The target is an HPt domain-containing protein from the yeast Pichia kudriavzevii, and the binder is a 90-residue minibinder. HPt domains pass phosphoryl groups along signalling relays through a histidine. All structures and outcomes here are computed, not measured: the effect of each sequence change is inferred from how favorably a structure prediction model judges the interface.

Target sequence: MSVTQETLENSKLINWTIFQEILLMDEDEEGFAFSLIETFVEQAKDTFTKIEELLGDNNGDTEDNLRQLSQLGHYLKGSAAALGLQMVQNECERIQNYGKKESVAYEDDPLVANANTPQDWLRCCSSAFQQAKIYFEESRQLLSGYFRAPL

Starting binder sequence: MGAYRRLKRFLRRLRRGNRYVAQIEIFLDEMYEYLKDKFEDDDDDDDDDDVEEIIDEIFEFIYDKLVELFERGNPRKAVQVVFQIHQRLN

A model of the two together, with the target as the first chain:
Amino acid sequence: MSVTQETLENSKLINWTIFQEILLMDEDEEGFAFSLIETFVEQAKDTFTKIEELLGDNNGDTEDNLRQLSQLGHYLKGSAAALGLQMVQNECERIQNYGKKESVAYEDDPLVANANTPQDWLRCCSSAFQQAKIYFEESRQLLSGYFRAPL
Amino acid sequence: MGAYRRLKRFLRRLRRGNRYVAQIEIFLDEMYEYLKDKFEDDDDDDDDDDVEEIIDEIFEFIYDKLVELFERGNPRKAVQVVFQIHQRLN
């Protein structure tokens, strides 16, 4: 599919106000914006592996795993926010908050509304993580199309 | 005054309409909050004073790099360096 600037402006995946500023950095040197996004993609894949390990750690300390999940969510939220990848940012914020057992902004989700035990919060993190991966892949494909180069 | 606040003050002097400064501030604010959150959770081992000192050392390093890069007129490298430092903190 052809991805144009209008495509990015209309996509829910992109905060155009922020992302536009990244693209404008290429005015003096081609490829700078793409290189920042490549770094994020690498960073996100590494972080997803760590999150998967924590979510699959059946014999570990669940409270400590939740704390680490919160930290990893917070870490990726910051990177996504800086690049204007707003749907990824939102799901990473969910992971951050669920790892801290915080639900106020998410009461519409029955999984969150009924979360009570540490295992319930792990399920909330897992759900947000699956959604983060979907938005990450959609964002990666969208931007690969825009730049006409593989991310 | 801590290095994070010194860095913010330095960037404020450069800010007016500067997209590179704006992007760096987003990264620095998120990085600062992340590090506080990461080290705040020291239920067993670290003093609060030690945590603040570690964060301060990280931001002293960032401060020195950014001052050098902005004085050389290389703000794109400054953005890249901040992003690379953030990547190493995970």

The starting design lays two helices, helix 2 and helix 4, against helical surface on the target. In helix 2, binder R19 forms a salt bridge with target E21 and rests on L24, Y20 and Q23 meet target M25, and I26 and F27 lie on target A82. Further along, Y34 sits on target H74 and Y75, D37 hydrogen-bonds to H74, and D41 lies against R67. In helix 4, R76 forms salt bridges with target D28 and E29, V79 and Q80 cover F32, and F83 fills a greasy patch made by target L36, T39, F40 and L83. H86, Q87 and the terminal N90 gather around target Y75. This design is the first running best; each mutant below is compared with whichever design holds that place at the time.

What happens when two neighbors on helix 4 change together, R76->Q and Q80->R, so that a positive charge leaves one position and appears at the other?

Result: Predicted affinity is essentially unchanged, and the running best stays. R76 gives up its salt bridges with target D28 and E29, and Q76 merely rests on D28 and F32. R80 forms a new salt bridge with E29, hydrogen-bonds to S35 and still covers F32. One charge pairing probably makes up for the other.

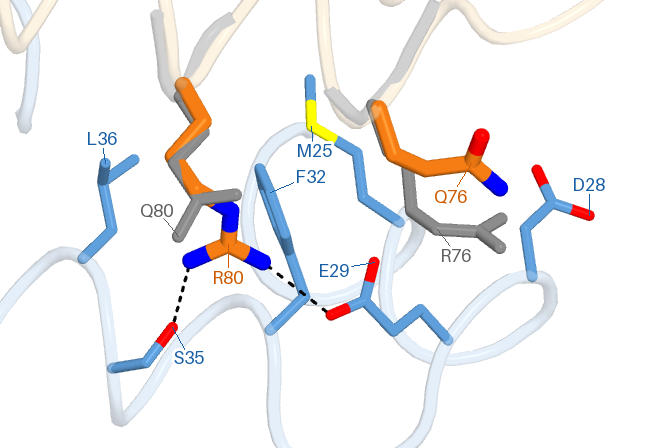
Close-up of R76->Q and Q80->R with target residues M25, D28, E29, F32, S35 and L36; old side chains are gray, new ones orange and the target's residues blue. Throughout, dashed lines are the polar contacts of just the one model drawn; only those that persist from model to model count as bonds in the text.

The same two swaps, R76->Q and Q80->R, now come with D50->E on helix 3, which keeps the negative charge but lengthens the side chain. Does the mutant differ from the running best?

Result: The calculation sees no real difference, so nothing is carried forward. Residue 50 has no lasting contact with the target before or after, which likely explains why a slightly longer acid there goes unnoticed. R80 again pairs with target E29 and reaches S35, while Q76 keeps only F32.

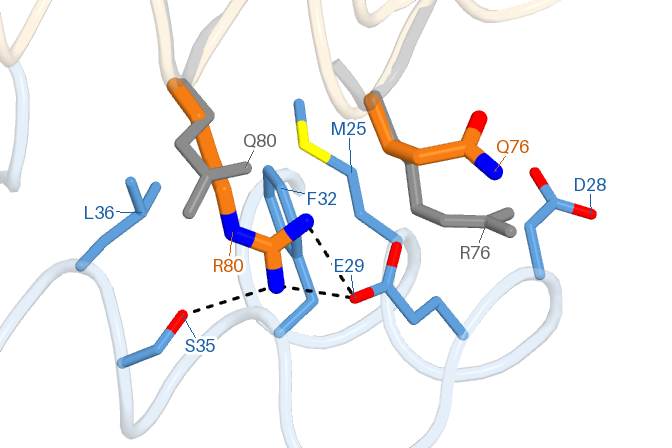
Close-up of R76->Q and Q80->R with target residues M25, D28, E29, F32, S35 and L36.

Suppose the third swap is instead N74->R, in the loop before helix 4, alongside R76->Q and Q80->R. Does an extra positive charge near an acidic patch matter?

Result: The mutant is predicted to bind about as well as the running best, which is kept. R74 finds no steady partner on the target, just as N74 had none, so its charge probably goes unused. Q76 now lies on target E29, and R80 makes the same salt bridge with E29 and hydrogen bond to S35 as before.

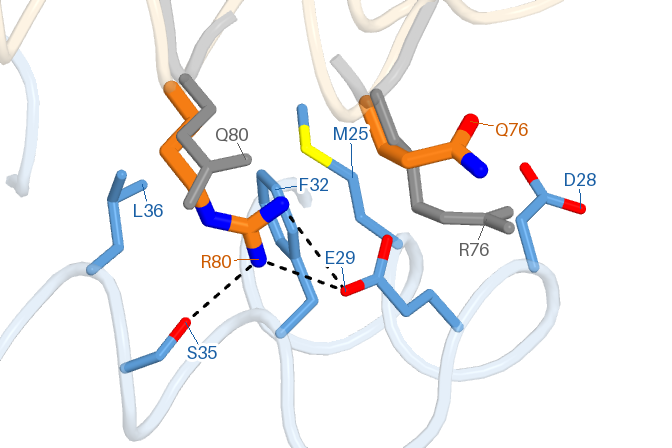
Close-up of R76->Q and Q80->R with target residues M25, D28, E29, F32, S35 and L36.

Next come D41->S on helix 2, F83->Y on helix 4 and N90->R at the chain's end: a lost charge, an added hydroxyl and a gained charge. What is the net effect?

Result: Predicted affinity holds level, and the running best is unchanged. S41 only grazes target R67 and Q71, where D41 had lain against R67. Y83 stays on L36, T39 and L83, loses F40, and hydrogen-bonds to the backbone of L36. R90 gains a salt bridge with target D46 and contacts with T47, K50 and L72, but it also sits near the like charge of K50, which may blunt the gain.

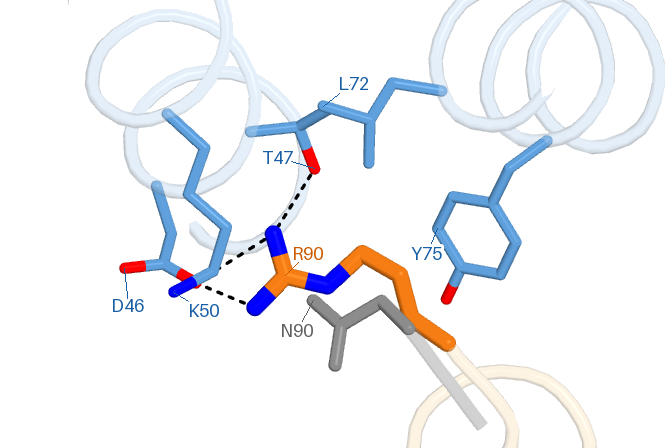
Close-up of N90->R with target residues D46, T47, K50, L72 and Y75.

What if F27->S and D41->I on helix 2 are combined with F83->L on helix 4, so that two aromatic rings go and an acid turns greasy?

Result: This mutant is strongly disfavored by the calculation, and the running best stays. The model settles on no dependable arrangement, so the new contacts cannot be read. In the running best, F27 covers target A82, D41 meets R67, and F83 fills the patch of L36, T39, F40 and L83. Losing large aromatic surface is a likely part of the cost, but the three swaps cannot be told apart.

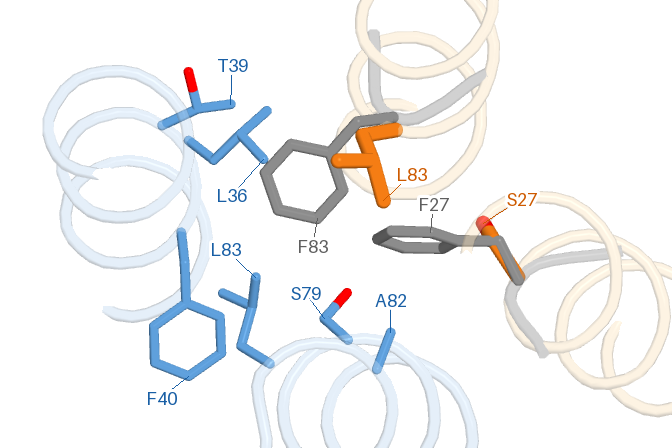
Close-up of F83->L and F27->S, with the mutant laid onto the earlier design's pose and target residues L36, T39, F40, S79, A82 and L83.

F83->L returns, this time with E33->L on helix 2. Can leucine stand in for phenylalanine here?

Result: The mutant is predicted to bind worse, so it is set aside. E33 only brushes target H74 in the running best, whereas F83 has broad contact with the greasy patch. Leucine is smaller and has no ring, which may leave that patch less well filled. The predicted pose is too uncertain to confirm this, and E33->L may share the blame.

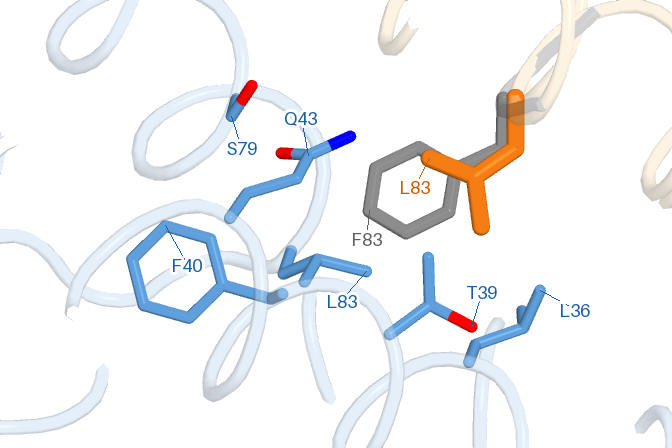
Close-up of F83->L with target residues L36, T39, F40, Q43, S79 and L83.

Two aromatic residues of helix 2 become aliphatic: F27->V and Y34->L. Does the interface need those rings?

Result: Hardly any change is predicted, and the running best remains. L34 still covers target H74 and Y75, as Y34 did, so a greasy side chain of fair size seems to serve there. V27 only skims A82, but binder F83 now reaches A82 too. The loss of Q23's hydrogen bond to the backbone of A82 does not register as a penalty overall.

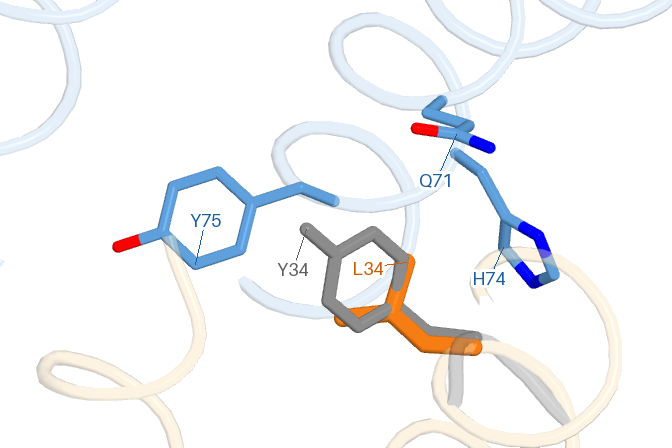
Close-up of Y34->L with target residues Q71, H74 and Y75.

R19->K on helix 2 keeps the positive charge; H86->W on helix 4 trades a small ring for a large one. Which way does the balance tip?

Result: Neither way: the prediction is about even, and the running best is retained. K19 exchanges the salt bridge with target E21 for one with D28, and rests on L24 and M25. The acidic surroundings probably accept either basic residue. W86 lies on Y75 and G78 and keeps a hydrogen bond to S79, but loses the backbone hydrogen bond to Y75.

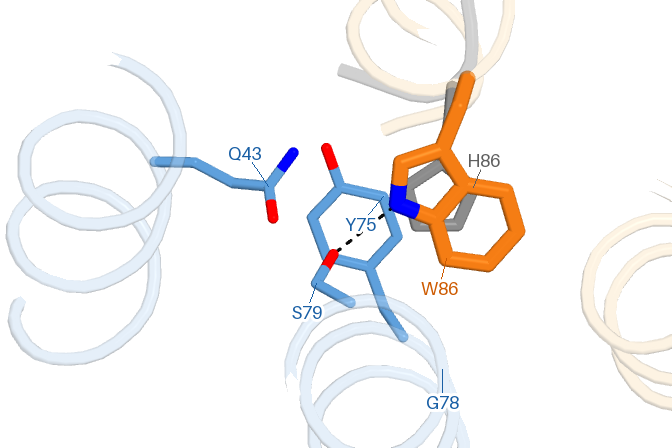
Close-up of H86->W with target residues Q43, Y75, G78 and S79.

Now R19->L removes that positive charge, and F83->Y adds a hydroxyl on helix 4. How does this pair fare?

Result: Predicted affinity falls sharply, and the running best is untouched. No trustworthy pose emerges to show the new contacts. What can be said is that leucine cannot form the salt bridge R19 makes with target E21. Because F83->Y also appears in a mutant that holds level, R19->L is the likelier culprit, though it is never tested alone.

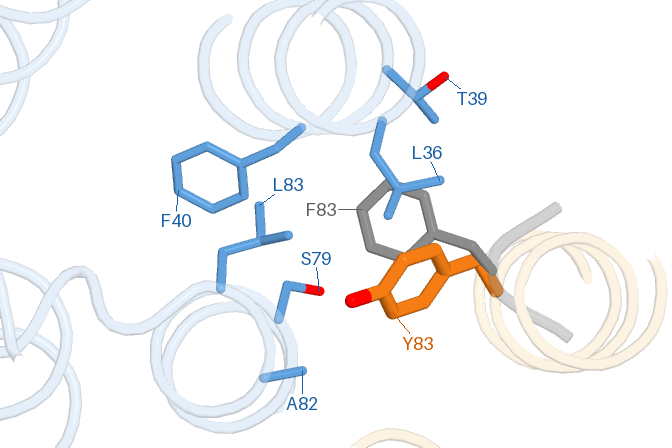
Close-up of F83->Y with target residues L36, T39, F40, S79, A82 and L83.

On helix 4, R76->Q is paired with H86->M, giving up a charge and a polar ring. What does the model make of it?

Result: The mutant is predicted to bind more tightly and becomes the running best, carrying both swaps. On paper it loses contacts: the salt bridges of R76 with target D28 and E29 go, as do H86's hydrogen bonds, and M86 only touches Y75, G78, S79 and A82 lightly. In return, binder Q87 gains hydrogen bonds to Y75 and S79, and R19 reaches M25. The contacts do not clearly explain the gain, nor say which swap supplies it.

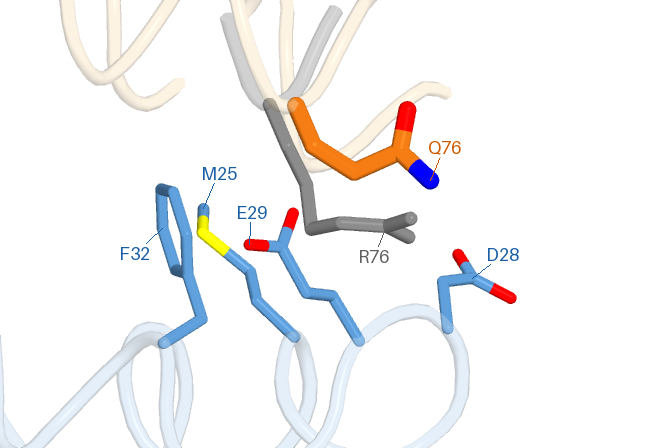
Close-up of R76->Q with target residues M25, D28, E29 and F32.

Starting from this new running best, Y34->S on helix 2 and F83->H on helix 4 replace two aromatic residues with more polar ones. What follows?

Result: The calculation disfavors this mutant heavily, and it is dropped. Its pose is too uncertain to interpret. Y34 had covered target H74 and Y75, and F83 the patch of L36, T39, F40 and L83; serine is small and histidine more polar than phenylalanine, so greasy contact is probably lost. The two losses are not separated.

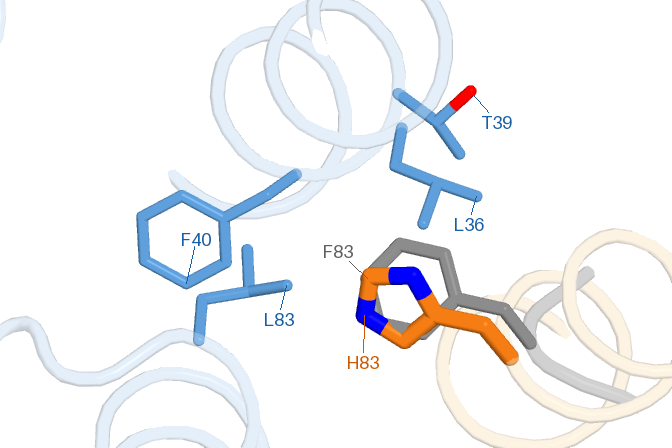
Close-up of F83->H, with the mutant laid onto the earlier design's pose and target residues L36, T39, F40 and L83.

Three swaps arrive together: I26->K and F27->M on helix 2, and Q80->R on helix 4. Do two added positive charges and a flexible methionine suit this surface?

Result: Predicted affinity rises, and all three swaps enter the running best. R80 forms a salt bridge with target E29 and lies on F32 and L36, a pairing of opposite charges that plausibly helps. K26 lightly touches I18, A81 and A82, and M27 lightly touches A82. Q80->R made no difference in earlier company, so the credit belongs to the set.

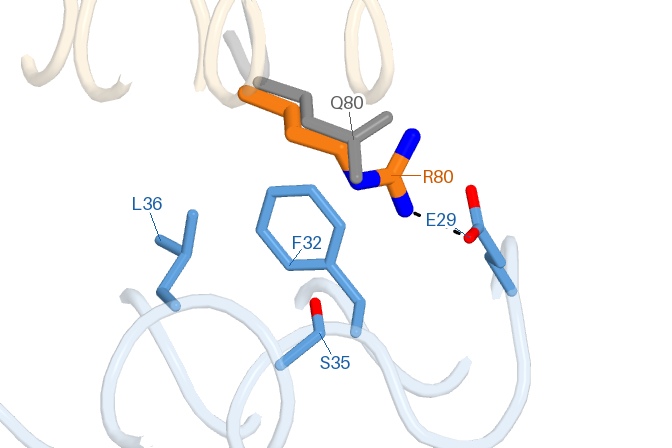
Close-up of Q80->R with target residues E29, F32, S35 and L36.

What if Y20->N shrinks an aromatic residue on helix 2 while K26->I restores the starting residue at position 26?

Result: The mutant is predicted to bind far worse, and the running best stands. Y20 rests on target M25 and hydrogen-bonds to D28; N20 barely meets M25 and loses the bond. I26 touches only A82. Asparagine is smaller and more polar than tyrosine, a poor match for M25, so Y20->N probably contributes much of the loss, but K26->I is not ruled out.

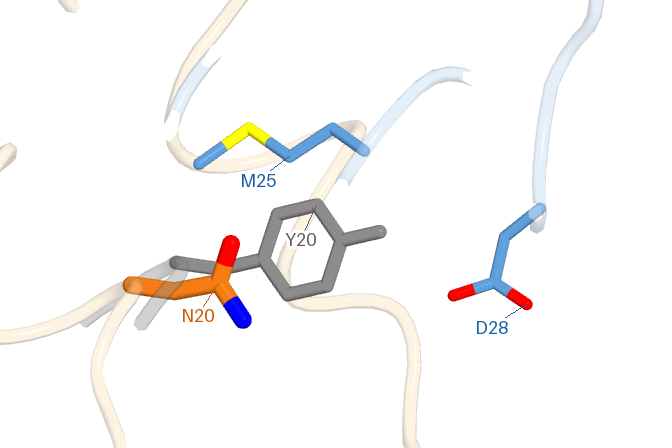
Close-up of Y20->N with target residues M25 and D28.

Consider three small changes of charge: Q23->E and D37->N on helix 2, and Q87->E on helix 4. Sizes hardly alter, so does the interface notice?

Result: It does, and severely: predicted affinity drops by a large margin, and the running best is kept. The model offers no reliable pose. In the running best, D37 has a salt bridge with target K100 and a hydrogen bond to H74, Q23 bonds to the backbone of A82, and Q87 bonds to Y75 and S79. Neutral asparagine cannot keep the salt bridge, which is one probable cost among three swaps.

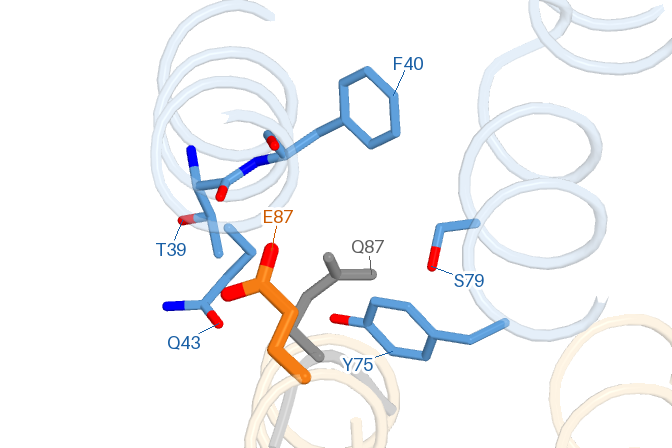
Close-up of Q87->E, with the mutant laid onto the earlier design's pose and target residues T39, F40, Q43, Y75 and S79.

Q23->M and E33->N on helix 2 now join F83->Y on helix 4. Is the result a gain or a loss?

Result: A loss: the mutant is predicted to bind more weakly and is not adopted. M23 lies on target I22 and M25 but gives up Q23's hydrogen bond to the backbone of A82. N33 brushes H74 much as E33 did. Y83 no longer meets F40, though it gains A82 and a hydrogen bond to the backbone of S79. The added hydroxyl may suit a greasy patch less well, but the contacts leave the cause open.

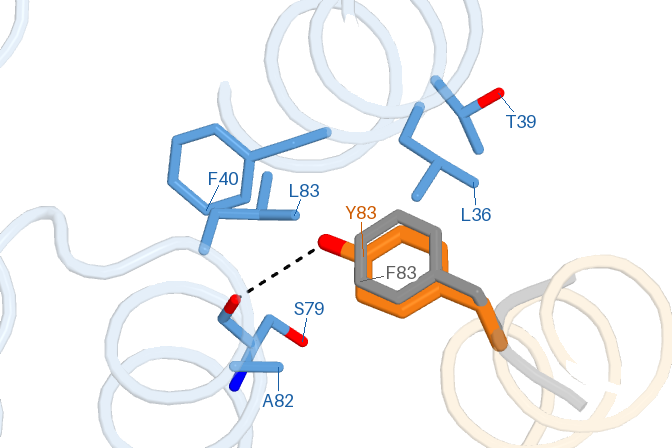
Close-up of F83->Y with target residues L36, T39, F40, S79, A82 and L83.

Finally, Q23->V on helix 2 and Q87->L on helix 4 each replace a polar side chain with a greasy one. Is that a fair exchange?

Result: The exchange is favored by the calculation, and both swaps join the running best. V23 still rests on target M25 without the hydrogen bond to A82's backbone. L87 stays on T39 and Q43 and keeps its backbone hydrogen bond to Y75, losing only the side chain's bonds to Y75 and S79. Binder K26 now settles on I18 and A81. Greasy contact may outweigh the lost polar bonds, though the two swaps are not separated.

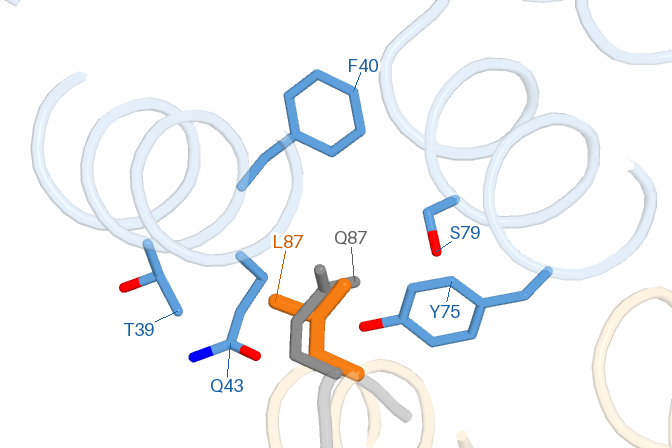
Close-up of Q87->L with target residues T39, F40, Q43, Y75 and S79.

This last mutant is the best design overall, and it is predicted to bind far better than the start. It carries Q23->V, I26->K, F27->M, R76->Q, Q80->R, H86->M and Q87->L.

Final binder sequence: MGAYRRLKRFLRRLRRGNRYVAVIEKMLDEMYEYLKDKFEDDDDDDDDDDVEEIIDEIFEFIYDKLVELFERGNPQKAVRVVFQIMLRLN

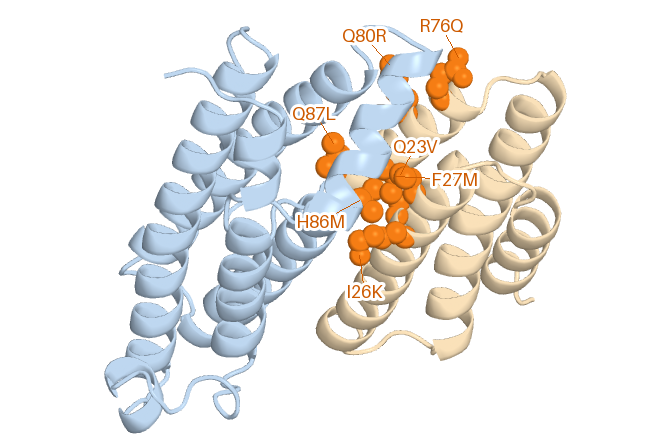
The whole final complex, with the target pale blue, the binder pale orange and the side chains that differ from the start shown as orange spheres.

What does this target want from a binder? The predictions favor two helices with greasy centers and well-placed charges. At position 83, phenylalanine against target L36, F40 and L83 is the safest choice: leucine and histidine appear only in mutants that lose, and tyrosine holds level once but loses twice, always beside other swaps. Y20 is worth keeping for target M25 and D28. Position 34 needs greasy bulk over H74 and Y75; leucine is tolerated, while serine appears in a heavy loss.

Charge should answer charge. A basic residue at 19 suits the target's acidic E21 and D28, and leucine there is risky. R80 can pair with E29, which may be why R76 can be spared. D37 faces H74 and K100 and is best left acidic.

Valine at 23 and leucine at 87 are favored as a pair, whereas glutamate at both, together with D37->N, goes with a large loss. Methionine at 86 and 27 and lysine at 26 belong to improved sets, but their separate worth is unknown. Added charge at 74 or 90 brings no visible benefit. The main things to avoid are small or polar replacements for the key aromatic residues, and the loss of charges that already have a partner.